Q: Which surface of the target does the binder cover? The target is a bacterial peptidoglycan-binding protein, and the design is a 94-residue minibinder.

Target: MDWRVAKALLTLKDQVNARAPRRSKASDGTIGDAAHASRSSDHNPWISDGRQGVVTAMDITHDPNGGCDANALAEAIRASKDKRVKYIIWNRRIASSAPKDGQPAWAWRPYSGRNPHNHHVHISVGTEKADYDSTAPWAI

Starting binder: DEEGEKESLLDPALYAKLMNKFLKKFFSLVSKLEKKGFKMTNKRINKLMKVFRKIFQKHILSAPQKEGEKAIEIVLSEMEAIANDPEKVKKILQ

Predicted starting complex, target first:
């Protein structure tokens, strides 16, 4: 199976790793790992680019002792209103770049999925190549 | 667009196997459509994926572990039926 992670998410991961080089990666995730293998989500390669699947979601481990506070990370990305973001899930909350469920764009809404996302933050990026493959720096 | 995660009843190994079968079939059907004269741009491929993703989710997420292999065969059959119907394909790709 031929797939890759979106470049915008690899850029985010590289920035986080540069700032927190000793952080735990125990709850990091993309596609094909055991944590995501039995769930339908943006961690599956639902997007095609040149007959290669593209994974448009990434989980980043919450490790405040190792320098990566996922609460702070989620808030920085949400506050930036970065156009590449589709939605963020953190600690029983979800924020979308578009209005959803009667709430404005970027507002935190309750998230009732089985995984509350309190050990990592989930970031999904948009499905247009200009968004998912943009390597612009993240304002984190 | 869909948000969040939807649970499956399948263990991770079986889900991954069935996802791989789905993706292989999907790109095989894209190639067949190109041979039939459809121009399969990335945009059109992604429109087709949106339809076939729903077929996968419909049958796979509710399948118990022992029914997973049967469920994927239904998915692959429905995908092929759509790909073999030029009017349905035209509607999806417009």
């Amino acid at each position: 199976m031929d797939w890759r992670v979106a470049k915008a998410l690899l850029t985010l991961k590289d920035q986080v790793n540069a700032r927190a080089p000793r952080r735990s990666k125990a709850s990091d995730g993309t596609i094909g790992d055991a944590a995501h293998a039995s769930r339908s989500s943006d961690h599956n390669p639902w997007i095609s680019d040149g007959r290669q699947g593209v994974v448009t979601a990434m989980d980043i481990t919450h490790d405040p002792n190792g320098g990566c506070d996922a609460n702070a990370l989620a808030e920085a990305i949400r506050a930036s209103k970065d156009k590449r973001v589709k939605y963020i899930i953190w600690n029983r909350r979800i924020a979308s770049s578009a209005p959803k469920d009667g709430q404005p764009a970027w507002a935190w809404r309750p998230y009732s999925g089985r995984n509350p996302h309190n050990h990592h933050v989930h970031i999904s990026v948009g499905t247009e190549k200009a968004d998912y493959d943009s390597t612009a720096p993240w304002a984190i | 667009d869909e948000e969040g995660e939807k649970e499956s009843l399948l263990d991770p190994a079986l889900y991954a196997k069935l996802m791989n079968k789905f993706l292989k079939k999907f790109f095989s059907l894209v190639s067949k459509l190109e041979k039939k004269g459809f121009k399969m741009t990335n945009k059109r491929i992604n429109k087709l994926m949106k339809v076939f993703r729903k077929i996968f989710q419909k049958h796979i997420l509710s399948a118990p572990q022992k029914e997973g292999e049967k469920a994927i065969e239904i998915v692959l059959s429905e995908m092929e039926a759509i790909a073999n119907d030029p009017e349905k394909v035209k509607k999806i790709l417009q």

A: Mainly the target's stretch from A37 to R51, most of it loop. The binder's N-terminal loop runs from around target K86 and Y87 to target S38 and S40, while its first two helices cover target W46 through R51. All structures and binding effects here are computed, not measured.

Q: Does K6E+D11S+Y15F leave the binder's affinity intact?

A: Yes, predicted affinity is intact, and the start remains the best design so far. In the binder's loop, position 6 keeps its backbone hydrogen bond with target S40, and position 11 still only grazes target S38. In helix 1, F15 lies against target A37, S38 and R39 but loses tyrosine's hydrogen bonds to R39 and N44, suggesting that the ring matters more than the hydroxyl.

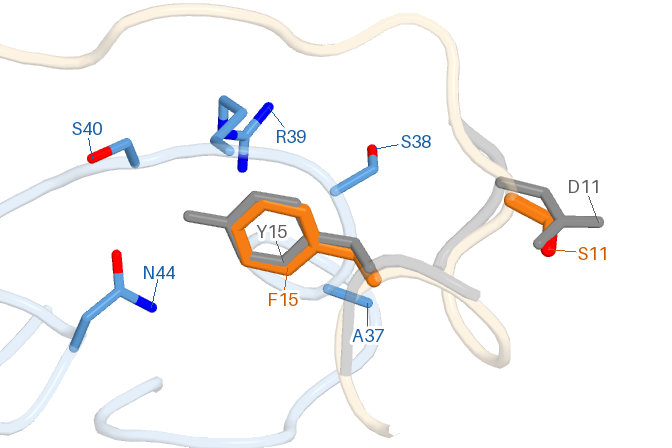
Y15F and D11S near target A37 to S40 and N44, with old side chains gray, new ones orange and target residues blue. The close-ups each come from a single predicted structure, whose polar contacts are dashed; the text counts only contacts that most of the models share.

Q: Following M49I, how does binding compare with the best design so far?

A: It is predicted to be comparable, so M49 stays. Either hydrophobic side chain at this helix 2 position rests against target W46.

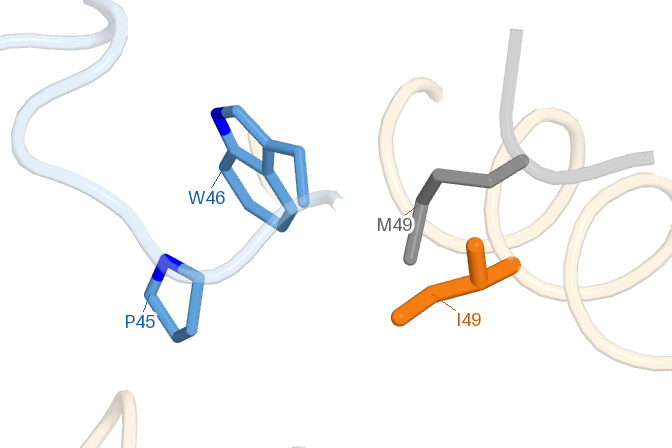
M49I beside target P45 and W46.

Q: Would K6Q+V30W make a stronger or weaker binder?

A: Neither, by prediction, and it is not kept. Binder position 6 again bonds to target S40 through its backbone. In helix 1, W30 meets target R51 as valine does, with no evident benefit from the extra bulk.

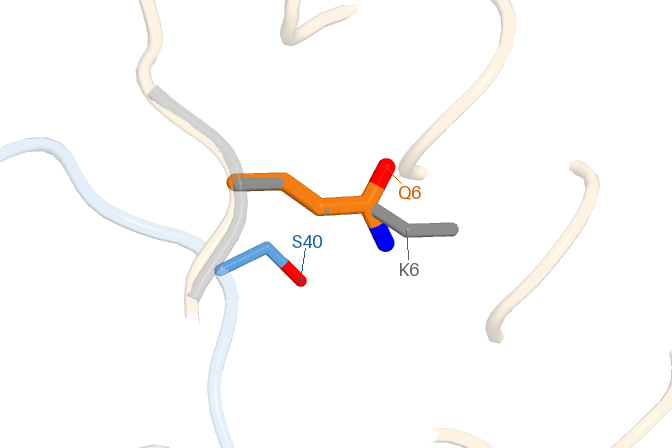
K6Q beside target S40.

Q: Is the Y15N+M19E variant an improvement?

A: No, it is a large predicted regression and is dropped. Binder N15 touches only target S38, losing tyrosine's broader packing and hydrogen bonds. One helical turn along, E19 hydrogen-bonds to target N44 but gives up methionine's contact with W46. Lost nonpolar packing probably explains the drop, though the substitutions cannot be judged separately.

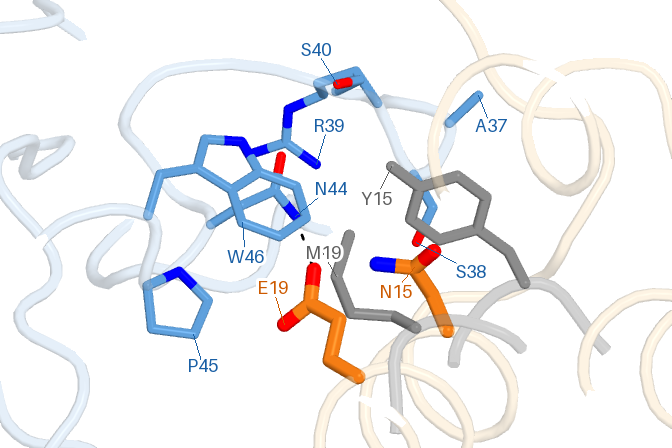
Y15N+M19E with target A37 to S40 and N44 to W46.

Q: Does Y15W leave affinity intact?

A: Yes, modelled affinity holds, so Y15 stays. The binder's tryptophan packs against and hydrogen-bonds to target N44, leaving tyrosine's contacts with A37 to R39. A different aromatic ring apparently serves about equally well.

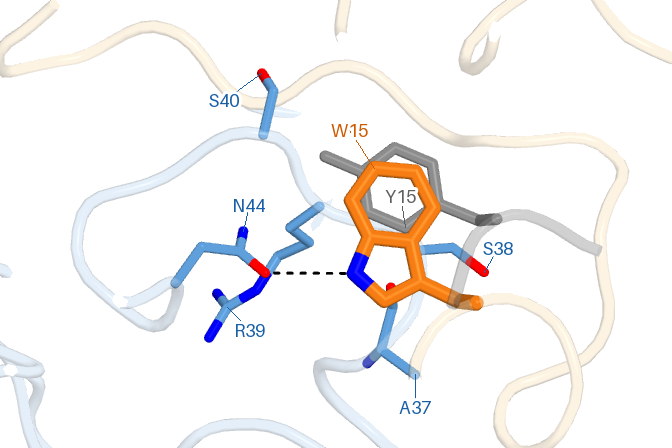
Y15W near target A37 to S40 and N44.

Q: How does the binder compare after L61Y?

A: It is expected to bind comparably, and L61 stays. Both side chains reach from helix 2 to target S40, and tyrosine finds no additional partner.

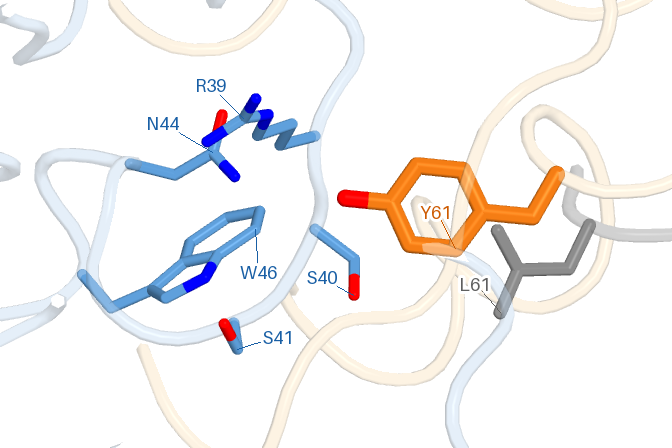
L61Y near target R39 to S41, N44 and W46.

Q: Would you call Y15R+I45K+M49Y stronger or weaker?

A: Weaker in the prediction, so it is set aside. Binder R15 hydrogen-bonds to the backbone of target H36 and R39 but loses the aromatic packing. In helix 2, K45 trades packing against target R51 for a bond to the G50 backbone, while Y49 spreads across target P45 to S48. The missing ring, or added positive charge near the target's arginines, may outweigh that wider contact.

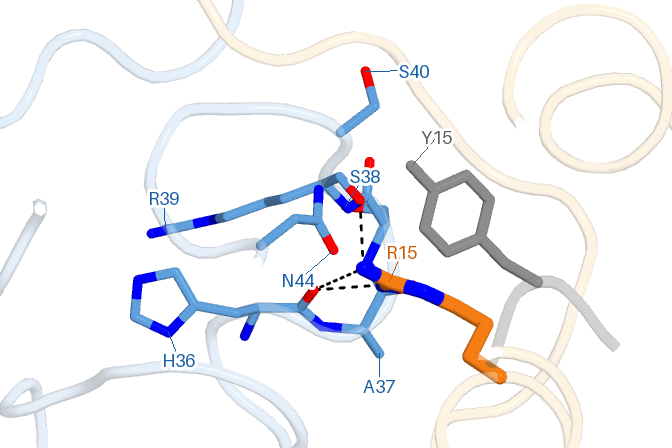
Y15R near target H36 to S40 and N44.

Q: Does K17R+Q65D improve binding?

A: No, predicted binding is neither better nor worse, and neither substitution is kept. These positions, in helices 1 and 3, have no lasting contact with the target before or after.

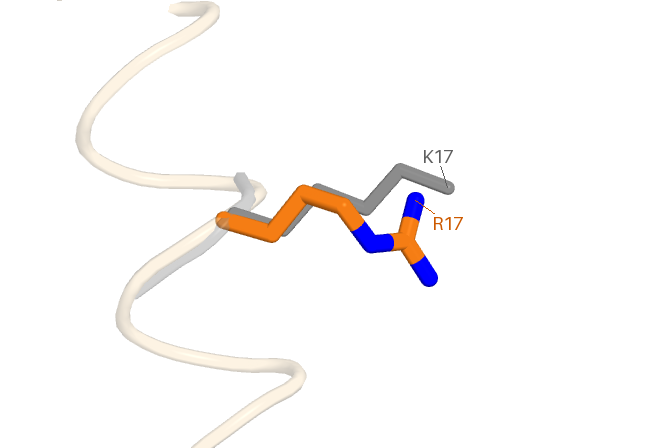
K17R, with no target residue close enough to draw.

Q: Is affinity intact with E3L+K24F+N42W?

A: No, predicted affinity drops sharply, and the variant is discarded. It cannot be placed reliably on the target, so only the old contacts offer clues. The binder's loop residue E3 forms salt bridges with target K100 and R109 and a hydrogen bond to S96. N42, in helix 2, hydrogen-bonds to target D49 and G50, while K24, in helix 1, has no regular partner. Losing either set of polar contacts could be responsible.

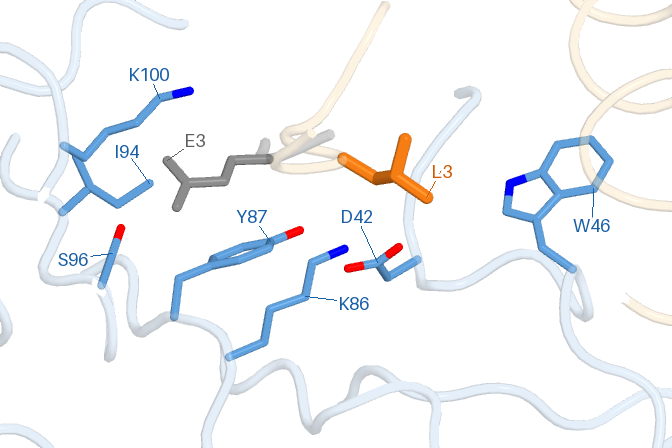
E3L with target residues including Y87, I94, S96 and K100.

Q: Following D1E, how does binding compare?

A: It is computed to be similar, so D1 stays. The binder's first residue keeps its charge and its backbone bond to target K100, while losing apparently dispensable packing against target K86.

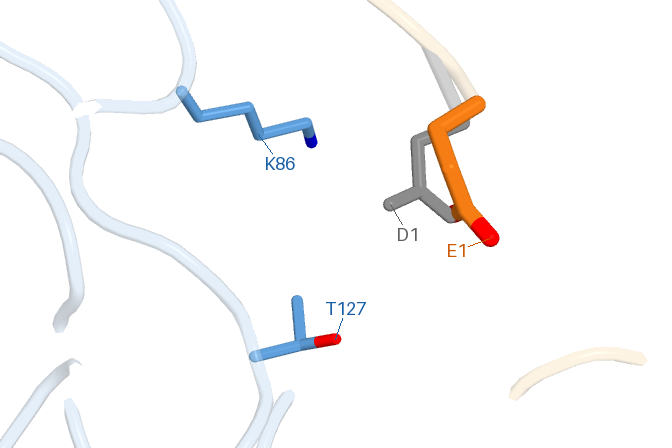
D1E near target K86 and T127.

Q: Would S8N+L23F+F27I give a stronger or weaker binder?

A: Neither; the prediction is comparable, and the start stands. In the binder's loop, N8 bonds to the target S38 backbone through its side chain instead of its main chain. In helix 1, F23 adds contact with target W46, and I27 trades target S48 for M1 while keeping R51. This patch seems to accept various hydrophobic shapes.

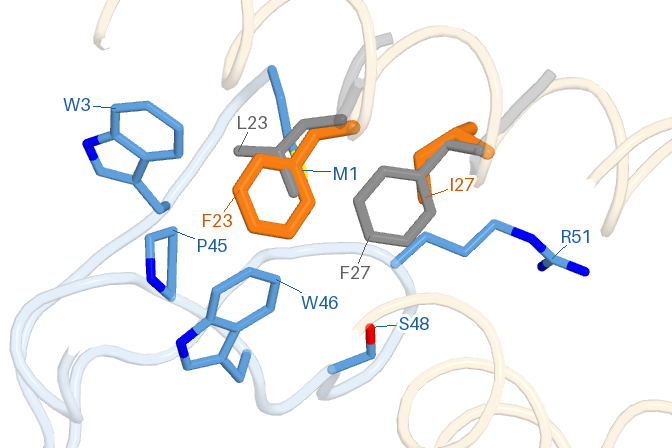
L23F and F27I near target M1, P45, W46, S48 and R51.

Q: Does Y15W+A16V represent an improvement?

A: Yes, a predicted improvement, and it becomes the best design so far. Binder W15 lies along target A37 to S40 without tyrosine's hydrogen bonds, and the binder's L10 backbone gains a bond to target S38. Binder A16 grazes target A37, whereas V16 has no stable contact. Since Y15W alone is neutral, valine may help seat the ring or the nearby loop indirectly.

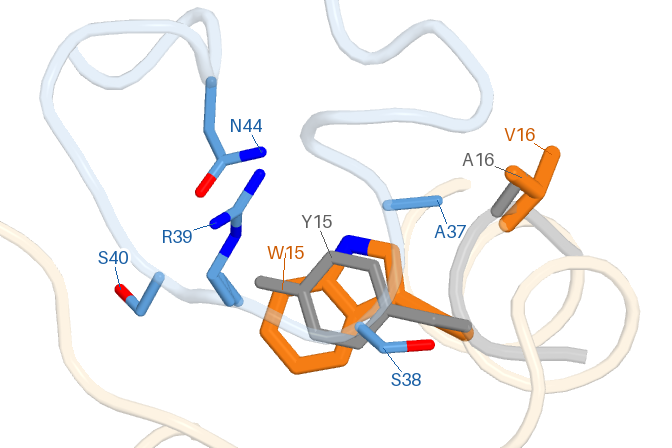
Y15W+A16V near target A37 to S40 and N44.

Q: Does adding E5L+P12I+R53S leave affinity intact?

A: No, modelled affinity drops, and the variant is rejected. In the binder's loop, L5 loses glutamate's salt bridge with target R39 and its packing against S41. Position 12, in helix 1, moves from target A37 to G32, while position 53, in helix 2, still touches target W46. The binder shifts as a whole, and its E3 loses contact with target Y87, S96 and K100. Binder E5 may help anchor the loop, though its effect is not isolated.

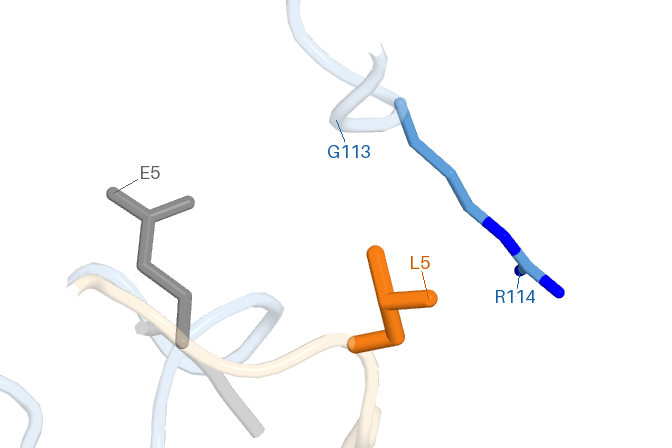
E5L near target G113 and R114, with the old binder overlaid on the new pose.

Q: How does E7G+L10M compare with the best design so far?

A: It is predicted to bind worse and is not kept. Binder G7 lacks the side chain that lies against target R39 and R114, and M10 loses the backbone bond to target S38. The same loop also loses backbone bonds to target K86 and Y87, perhaps because glycine makes it more flexible.

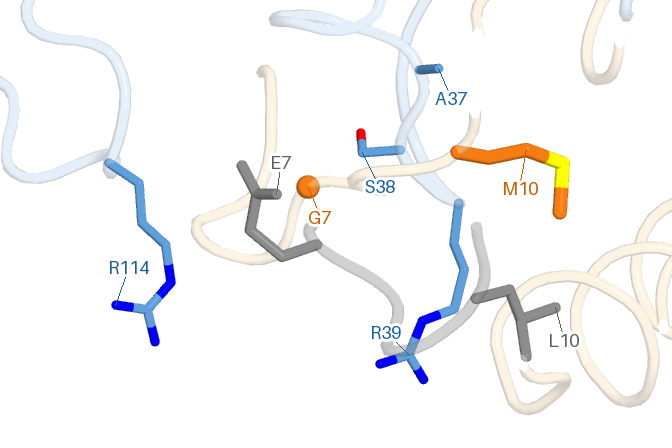
E7G+L10M near target A37 to R39 and R114.

Q: Would R53K make the binder stronger or weaker?

A: Neither, as modelled, so R53 stays. Lysine offers a similarly long, positive side chain and keeps the contact with target W46.

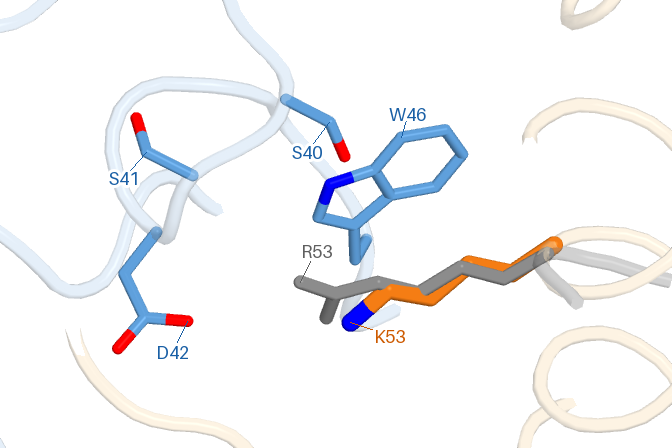
R53K near target S40 to D42 and W46.

Q: Is K6D+W15Y an improvement?

A: No, expected binding is about the same, so K6 and W15 stay. Binder D6 retains the backbone bond with target S40, and Y15 recovers hydrogen bonds to target R39 and N44. Even alongside binder V16, tryptophan does not appear essential.

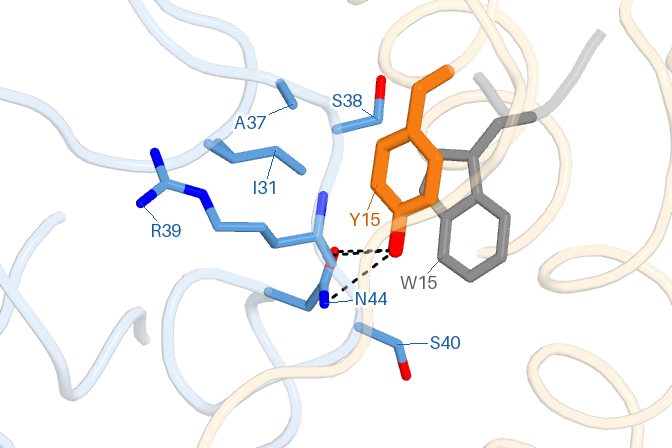
W15Y near target I31, A37 to S40 and N44.

Q: Does I45Q leave affinity unchanged?

A: No, predicted affinity actually increases, and I45Q joins the best design so far. Binder I45 only brushes target S48, G50 and R51, whereas glutamine hydrogen-bonds to S48 and the G50 backbone. The gain belongs to this substitution alone, probably because an amide suits this polar edge better than a hydrocarbon does.

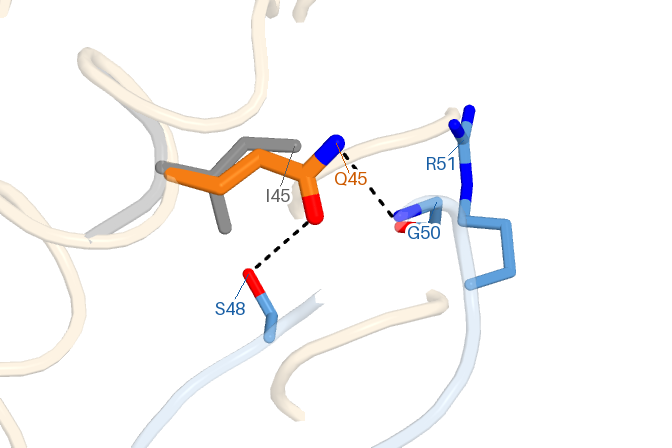
I45Q beside target S48, G50 and R51.

Q: Following D11S+M40W+Q57E, how does the binder compare?

A: It is predicted to bind better, and all three are carried forward. Binder S11 turns a glancing contact with target S38 into a backbone hydrogen bond. W40, in the loop after helix 1, just reaches target R51, where methionine has no steady contact. E57, in helix 2, keeps glutamine's packing and hydrogen bond with target S40. Binder Q45 also gains a bond to target R51. The added bonds may help, but no single substitution can take the credit.

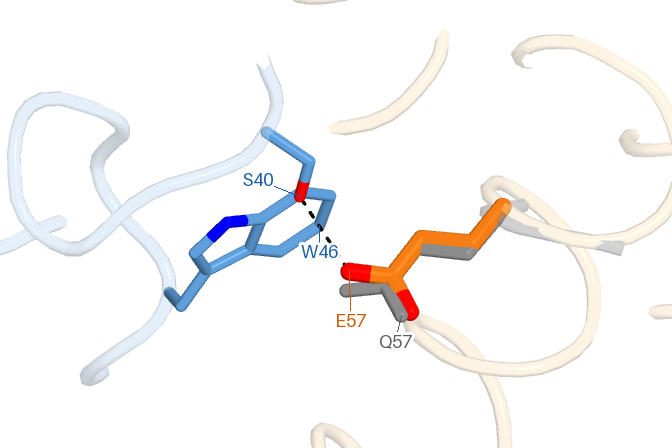
Q57E beside target S40 and W46.

Q: Would F27E+N42K be stronger or weaker?

A: Much weaker, by prediction, and it is not adopted. Binder E27 loses phenylalanine's packing against target S48, R51 and Q52. Binder K42 forms a salt bridge with target D49 and touches K129, but gives up asparagine's hydrogen bonds to D49 and G50. The new charge pair apparently cannot offset these losses.

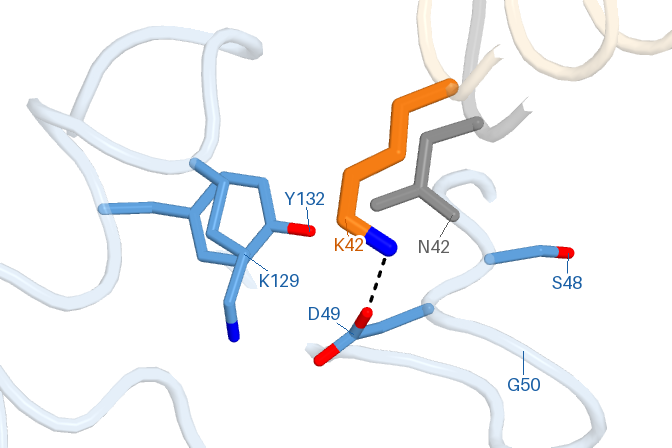
N42K near target S48 to G50, K129 and Y132.

Q: Which design is best overall?

A: The one carrying D11S+Y15W+A16V+M40W+I45Q+Q57E. It is predicted to bind far better than the start, with a confidently modelled interface.

Final binder: DEEGEKESLLSPALWVKLMNKFLKKFFSLVSKLEKKGFKWTNKRQNKLMKVFRKIFEKHILSAPQKEGEKAIEIVLSEMEAIANDPEKVKKILQ

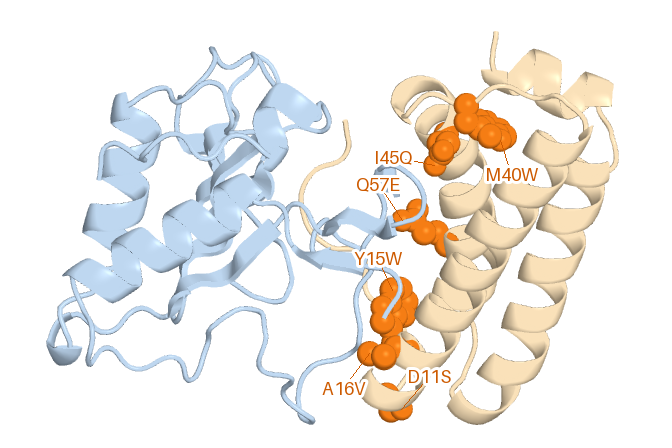
The final complex, with the target pale blue, the binder pale orange and side chains that differ from the start as orange spheres.

Q: What does this target want from a binder?

A: The predictions favor an acidic N-terminal loop, with binder E3 facing target K100 and R109, and binder E5 and E7 facing target R39. Binder position 6 bonds through its backbone and tolerates varied polar side chains.

On helix 1, they favor an aromatic residue at 15, with valine beside it, and hydrophobic residues at 19, 23 and 27 over target N44 to R51. Binder M19, F22, M49 and F56 surround target W46, though the roles of F22 and F56 rest on modelled contacts alone. On helix 2, neutral amides at 42, 45 and 46 suit target S48 to R51, with the clearest evidence for Q45, while glutamine or glutamate at 57 bonds to target S40.

The predictions argue against removing the loop's glutamates at 3, 5 and 7, replacing the packing residues at 15, 19 or 27 with charged or small polar ones, and putting tryptophan or lysine at 42. Each warning comes from combined substitutions, so the cost at any one position remains uncertain.